Changing a minibinder against a carboxymuconolactone decarboxylase-like protein

The target was a carboxymuconolactone decarboxylase-like domain-containing protein from Actinomycetes.

Target sequence: MSTPLYLDKAVPAAYAAATDLAREAGVAAEAAGLDRLLVELVNLRVSQLNSCAFCIDLHHRRAVRAGESERRLAVLPAWSETGLFTVQERAALALAESITTLPDADTRRRTEDDSRTVLGDGAFAAVAWVALTMNAFNRISMTSHHPVR

Starting binder: PPRFSEEDLEEIREIFKAFDIPLDVLKELMERGEDELVRYILGYLWFTGYYYAEDDPEKLRAFRKLLRIPERWAEANNSDEFLRFFRYYREYV

Here is the predicted structure of the unmutated complex.
């Protein structure tokens, strides 16, 4: 079996552009006042939905380093079933799941409207860009077969 | 004219070896511009390199050396963009 072709090394300019986009999404999140824990929850949830093992491990480690609780991480796949997440976190997670799973148009619009009402325009746009870029990196890592340490 | 010294480029080559990044990547990025090389270094270290380096002392040392080069470049080019990026992710350096 041949070694994986790592897209981050095979087309370095494309990878640099992708990471620059992700950096700008992070800048937008900071400017909108979103805390690091919320951003990592979004990154981790998107990675779970796409089954990207590398990205799940990476963002789990980042969340723990940022002070996230093991209890919240353990129940994150079922975040909608618990009261452990704030109103802002729930809005961000709902938006991120909608962007990732692309349900029917009426459901997407309702989710977007509800999330935008809770988050406001700046935070809504920032969460959307975080989720969009995480989706791209999930696919980069899965196609590259980035090993889990 | 390029702003990286030959000493900077030699250090980058050694660090690329430590992360198993082919030297052809360096050549390709430099042909596109020094800013493309800087963007690759920052993005790779932030999204991939640190993950593999955090438990490997040699790679972690290389990681920290490699960050100094983009910092000098950002100063030379008055790049507030890099300084905001570095501030956002300083917990990894």
């Amino acid at each position: 079996m041949s070694t994986p072709l790592y897209l981050d090394k095979a087309v370095p300019a494309a990878y640099a552009a992708a990471t620059d986009l992700a950096r700008e999404a992070g800048v937008a999140a900071e400017a909108a006042g979103l805390d690091r824990l919320l951003v990592e929850l979004v990154n981790l949830r998107v990675s779970q939905l796409n089954s990207c093992a590398f990205c799940i491990d990476l963002h789990h480690r980042r969340a723990v380093r940022a002070g996230e609780s093991e209890r919240r991480l353990a129940v994150l796949p079922a975040w909608s079933e618990t009261g452990l997440f704030t109103v802002q976190e729930r809005a961000a997670l709902a938006l991120a799941e909608s962007i990732t799973t692309l349900p029917d148009a009426d459901t997407r619009r309702r989710t977007e409207d509800d999330s935008r009402t809770v988050l406001g325009d700046g935070a809504f746009a920032a969460v959307a860009w975080v989720a969009l870029t995480m989706n791209a990196f999930n696919r980069i890592s899965m196609t590259s077969h980035h090993p889990v340490r | 004219p390029p702003r990286f010294s030959e000493e900077d480029l030699e250090e980058i080559r050694e660090i690329f070896k430590a992360f198993d990044i082919p030297l052809d990547v360096l050549k390709e990025l430099m042909e596109r511009g020094e800013d493309e090389l800087v963007r690759y270094i920052l993005g790779y270290l932030w999204f991939t390199g640190y993950y593999y380096a955090e438990d490997d002392p040699e790679k972690l040392r290389a990681f920290r050396k490699l960050l100094r080069i983009p910092e000098r470049w950002a100063e030379a080019n008055n790049s507030d963009e890099f300084l905001r990026f570095f501030r956002y992710y300083r917990e990894y350096v």

All structures and binding outcomes here were computed, not measured.

The first variant put serine in place of Glu54, phenylalanine in place of Asp55 and serine in place of Glu81. These acids had formed salt bridges with the target's Arg61 and Arg65, Arg61 and Arg149, and Arg23, respectively. In the predictions, the changes appeared to compromise binding. Phe55 packed against its arginines and Ser81 hydrogen-bonded to Arg23, but neutral side chains probably could not replace the charge pairing.

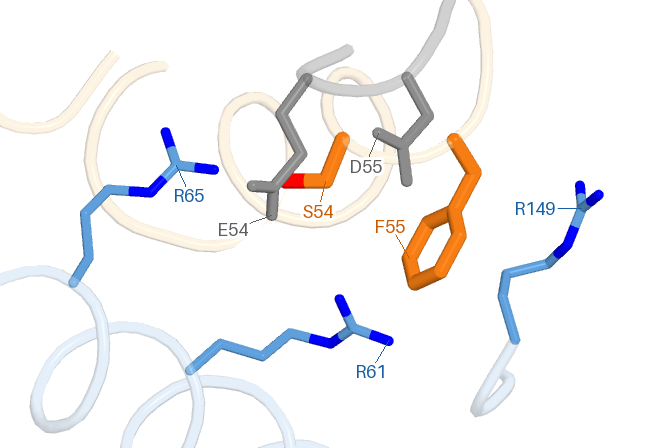
Phenylalanine for Asp55 and serine for Glu54 near Arg61, Arg65 and Arg149, with old side chains gray, new ones orange and target residues blue. These views use one predicted model apiece and draw its polar contacts as dashes; the text counts only contacts that most of the models share.

Next came leucine in place of Glu36, tryptophan in place of Phe85 and serine in place of Glu91. The old residues had, in turn, grazed the target's Ala16, rested on Arg23 and paired with Arg36. This variant was a stronger predicted binder and became the running best. Leu36 brushed the target's Ala13 and Ala16, Trp85 stayed on Arg23, and Ser91 hydrogen-bonded to Arg36. A broader ring against arginine may have helped, though no change was tested alone.

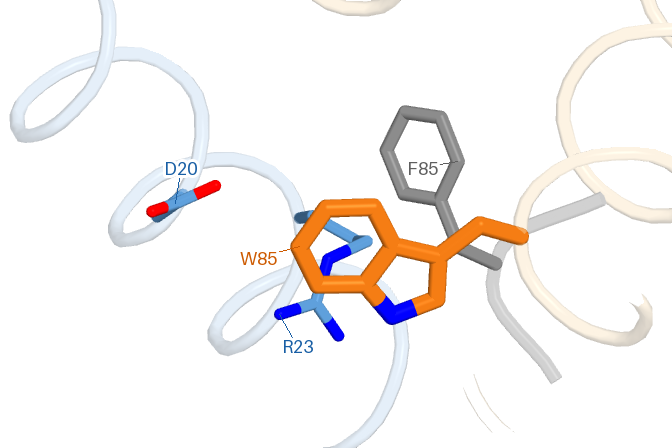
Tryptophan for Phe85 beside the target's Asp20 and Arg23.

Histidine then went in place of Phe47, which had lain against the target's Thr19, Ala22 and Phe137, and phenylalanine in place of Tyr50, which had touched Arg65. Adopting both was expected to leave binding about the same, so the running best stayed. His47 met the target's Tyr15 and Phe137, while Phe50 kept Arg65, suggesting that the tyrosine's hydroxyl mattered little.

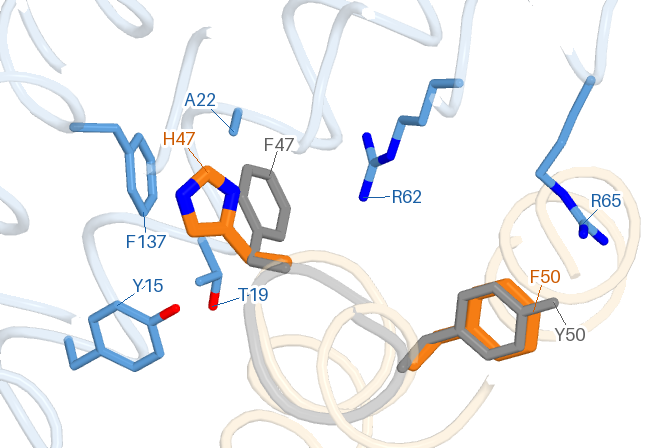
Histidine for Phe47 and phenylalanine for Tyr50, with the target's Tyr15, Thr19, Ala22, Arg65 and Phe137.

Another variant tried leucine in place of Phe47, isoleucine in place of Glu81, which now only skimmed the target's Arg23, and glutamate in place of Val93, which had no lasting contact. Versus the running best, it was predicted to bind worse. Leu47 kept the target's Thr19 and Phe137 but lost Ala22, and the other two made little or no contact. These small shifts did not clearly explain the result.

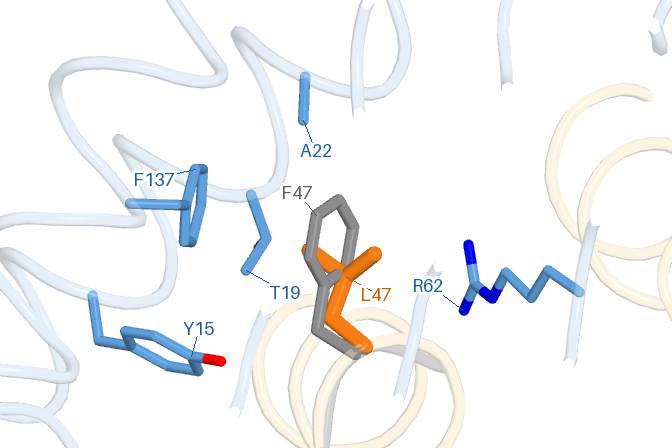
Leucine for Phe47 near the target's Thr19, Ala22 and Phe137.

Glutamine in place of the binder's Asp20 came with phenylalanine in place of both Leu29 and Tyr44. Their target partners had been Lys9, through the binder's backbone, Pro12 and Tyr15. The set appeared to compromise modelled binding severely. Gln20 kept its bond, Phe44 loosened from Tyr15, and Phe29 reached the target's Ala13 while the binder's Val25 and Glu28 each lost a contact. The bulkier ring at 29 may have displaced its helix.

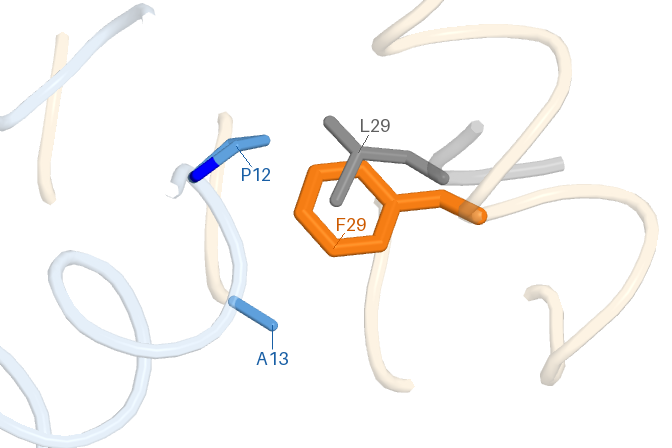
Phenylalanine for Leu29 by the target's Pro12 and Ala13.

On the binder's third helix, glycine went in place of Phe47, giving up the ring against the target's Thr19, Ala22 and Phe137, and glutamine in place of Thr48, which had hydrogen-bonded to Tyr15. The variant was a stronger computed binder, and both changes were carried forward. Gly47 made only glancing contacts, but Gln48 bonded to the target's Asp8 and Tyr15 and lay against Phe54. The longer amide plausibly reached more partners, perhaps helped by the room glycine left.

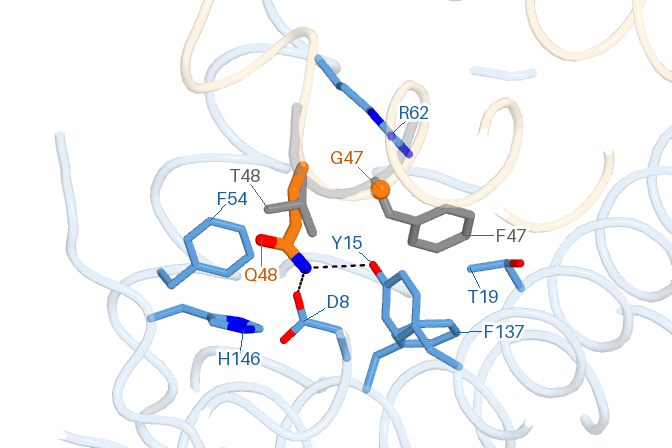
Glycine for Phe47 and glutamine for Thr48 among the target's Asp8, Tyr15, Thr19, Phe54 and Phe137.

Asparagine in place of the binder's Asp20, whose backbone held the target's Lys9, was paired with alanine in place of Tyr52. That tyrosine had packed against the target's Phe54, Pro147 and Arg149 and bonded to Pro147's backbone. Taking these on meant a predicted loss of binding. Asn20 preserved its bond, but Ala52 scarcely reached Arg149, making the missing ring the likelier cause.

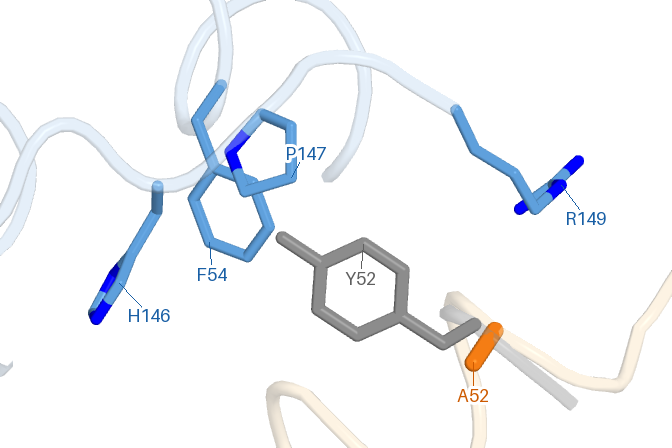
Alanine for Tyr52 near the target's Phe54, Pro147 and Arg149.

Alanine then went in place of Val25, which had touched the target's Lys9 and Pro12, and arginine in place of Glu71, which had no steady partner. Versus the running best, the pair was predicted to bind about equally well and was not kept. Ala25 still met Pro12 and Arg71 stayed out of contact, so a small side chain seemed adequate at 25.

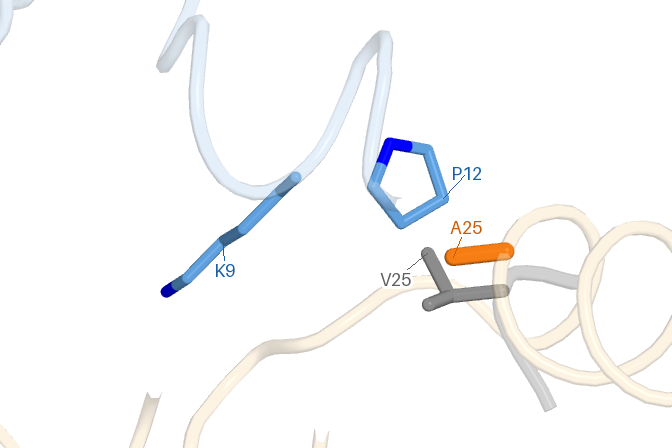
Alanine for Val25 beside the target's Lys9 and Pro12.

The next variant put tryptophan in place of Pro22, which had rested on the target's Lys9, and leucine in place of both Gly47 and Gln48, the latter bonded to Asp8 and Tyr15. Predicted binding appeared to suffer badly. The binder could not be placed reliably, so its contacts were unknown. Leucine's side chain cannot form glutamine's hydrogen bonds, and the added bulk may also have interfered.

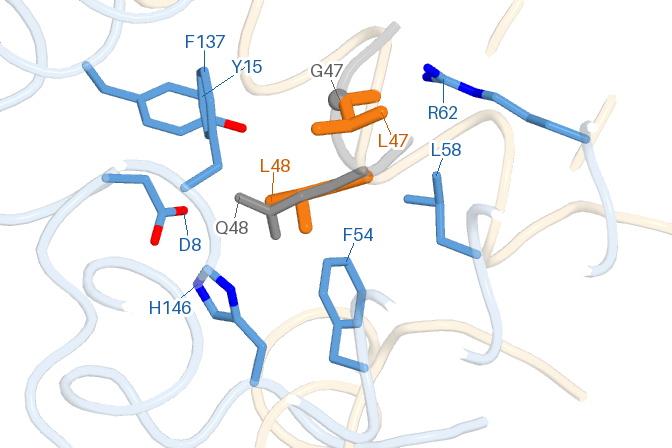
Leucine for Gly47 and Gln48, laid onto the earlier design's pose near the target's Asp8, Tyr15 and Phe54.

Phenylalanine went in place of Tyr40 and Tyr52, and asparagine in place of Tyr89. These tyrosines had hydrogen-bonded to the target's backbone at Asp8, Pro147 and Thr19, respectively, and Tyr89 also held Arg23. The variant was a weaker predicted binder. Both phenylalanines kept their packing without the bonds, and Asn89 lost contact. The hydroxyls probably mattered collectively.

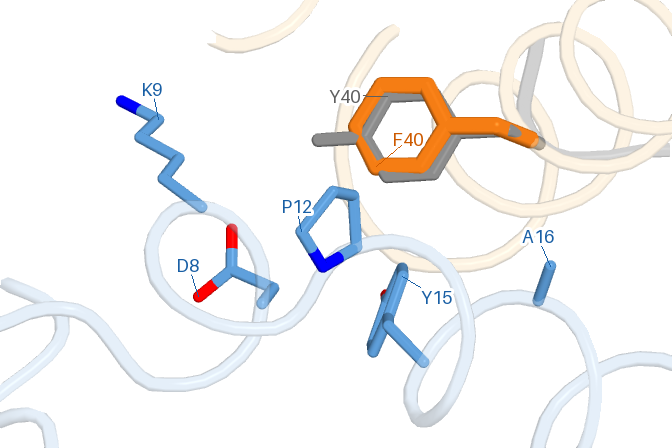
Phenylalanine for Tyr40 near the target's Asp8, Pro12 and Tyr15.

Arginine in place of Tyr51 came with tryptophan in place of Tyr52, the neighbor of the target's Pro147. Tyr51 had nestled among the target's Phe54, Asp57, Leu58, Arg61 and Arg149, bonding to Asp57 and Arg149. Adopting both was expected to bring a large loss of binding. Arg51 paired with Asp57 but sat near the like-charged Arg61 and lost most of the packing. Trp52 made no lasting contact, perhaps being too large.

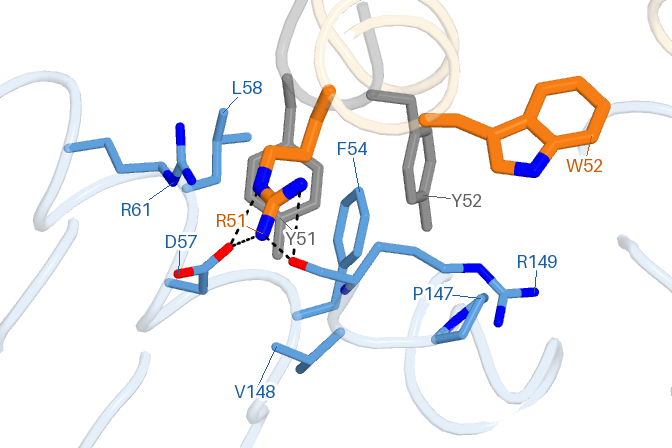
Arginine for Tyr51 and tryptophan for Tyr52, with the target's Phe54, Asp57, Arg61, Pro147 and Arg149.

Then came phenylalanine in place of Tyr44, glutamate in place of Gln48 and valine in place of Tyr89. The first two had shared the target's Tyr15, with Gln48 also bonding to Asp8, while Tyr89 had held Thr19 and Arg23. This variant was predicted to bind about as well as the running best, which stayed. Phe44 and Val89 lost contact, and three hydrogen bonds to the target's Asp8 and Lys9 vanished elsewhere. Glu48, though near Asp8's negative charge, kept Tyr15 and paired with Lys9, possibly compensating.

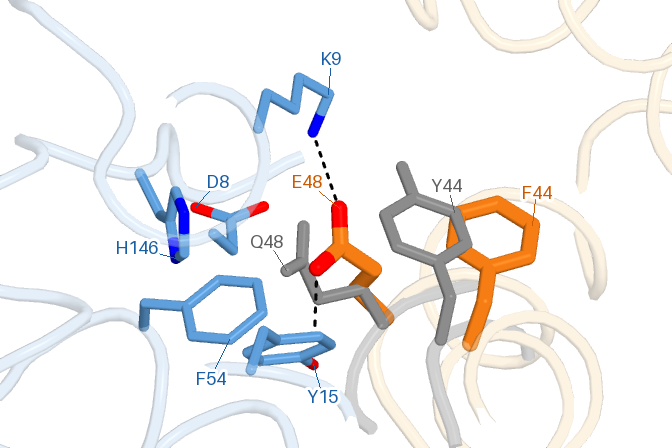
Glutamate for Gln48 and phenylalanine for Tyr44 near the target's Asp8, Lys9 and Tyr15.

Valine in place of Trp46, which had packed on the target's Ala22 and Arg62, joined lysine in place of both Gln48 and Ser91, the partners of Asp8 and Tyr15 and of Arg36. The changes appeared to compromise computed binding. The lysines formed salt bridges with the target's Asp8 and Glu30, but Lys48 lost Tyr15 and approached the positive Lys9, and Val46 kept only a backbone bond. Those costs likely outweighed the new pairings.

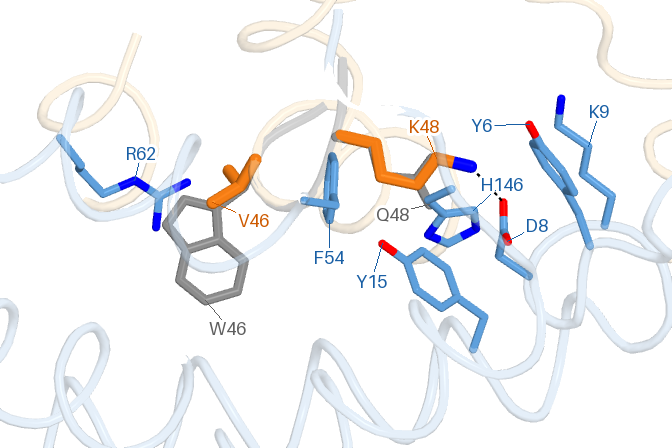
Lysine for Gln48 and valine for Trp46, with the target's Asp8, Lys9, Tyr15 and Arg62.

Lysine went in place of Tyr51, the ring between the target's Phe54 and Arg61, and asparagine in place of Tyr88, which had leaned on Arg23. The variant was a far weaker predicted binder. Asn88 only brushed the target. Like arginine before it, Lys51 paired with the target's Asp57 but lay near Arg61 and shed packing, suggesting that this site favored a neutral ring.

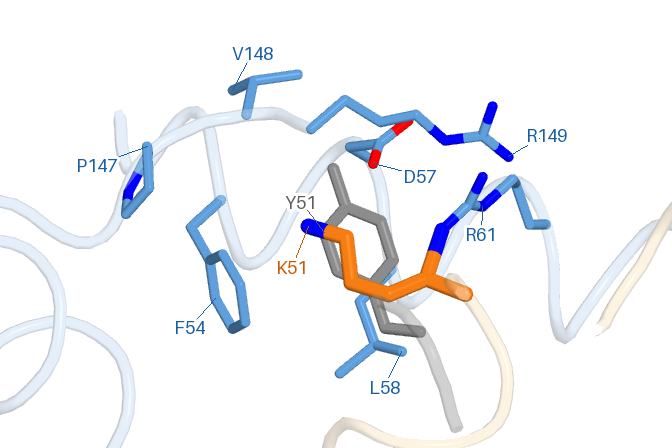
Lysine for Tyr51 among the target's Phe54, Asp57, Leu58, Arg61 and Arg149.

Phenylalanine in place of Tyr40 and Tyr44, both on the target's Tyr15, was combined with histidine in place of Tyr88, on Arg23. Taking these on meant a modelled loss of binding. Phe40 again lacked the bond to the target's Asp8, Phe44 touched only lightly, and both His88 and the binder's Tyr89 let go of Arg23. Several small losses probably added up.

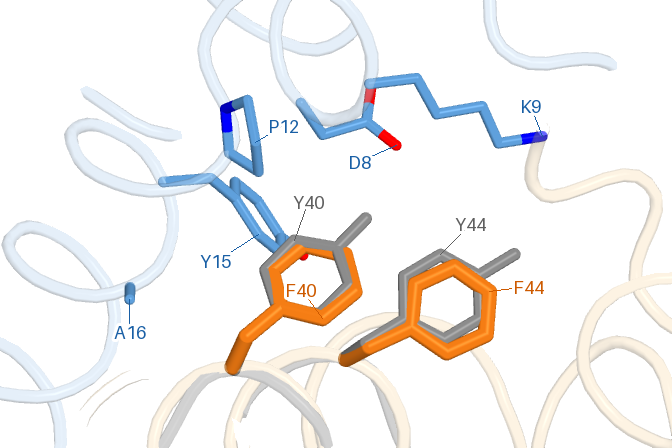
Phenylalanine for Tyr40 and Tyr44 near the target's Asp8, Pro12 and Tyr15.

Glutamine went in place of Arg39, which had formed a salt bridge with the target's Asp20, and tryptophan in place of Tyr50, on Arg65. Versus the running best, the pair was predicted to bind worse. Gln39 bonded to the backbone of the target's Ala16, and Trp50 spread across Leu58, Arg61, Arg62 and Arg65. Yet Arg39's salt bridge and that of the binder's Asp55 with Arg61 disappeared, perhaps costing more than the packing gained.

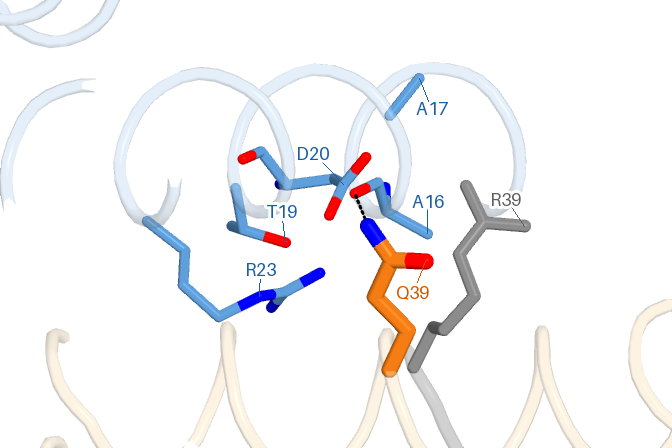
Glutamine for Arg39 near the target's Ala16 and Asp20.

The overall best carried Leu36, Gly47, Gln48, Trp85 and Ser91. It was predicted to bind better than the starting design, with a confidently modelled interface.

Final binder: PPRFSEEDLEEIREIFKAFDIPLDVLKELMERGEDLLVRYILGYLWGQGYYYAEDDPEKLRAFRKLLRIPERWAEANNSDEFLRWFRYYRSYV

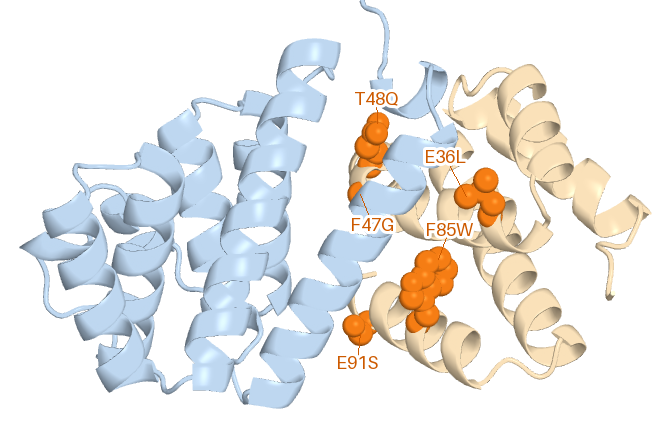
The final complex, with the target pale blue, the binder pale orange and side chains that differ from the start as orange spheres.

Since changes always came in groups, lessons about single positions remained inferences. The predictions favored tyrosines at binder positions 51 and 52, packing around the target's Phe54 and Arg149 while making hydrogen bonds. They also favored Tyr40 by the target's Pro12 and Tyr15, and glycine at 47 beside a side chain at 48 able to hydrogen-bond to Tyr15, with glutamine in the best design.

Around the target's arginines, the predictions favored acids at binder positions 54 and 55 and aromatic rings at 46, 85 and 88, along with Arg39 opposite the target's Asp20. They argued against positive charge at 48 or 51, leucines at 47 and 48, extra bulk at 29, and replacing Tyr52 with something much smaller or larger.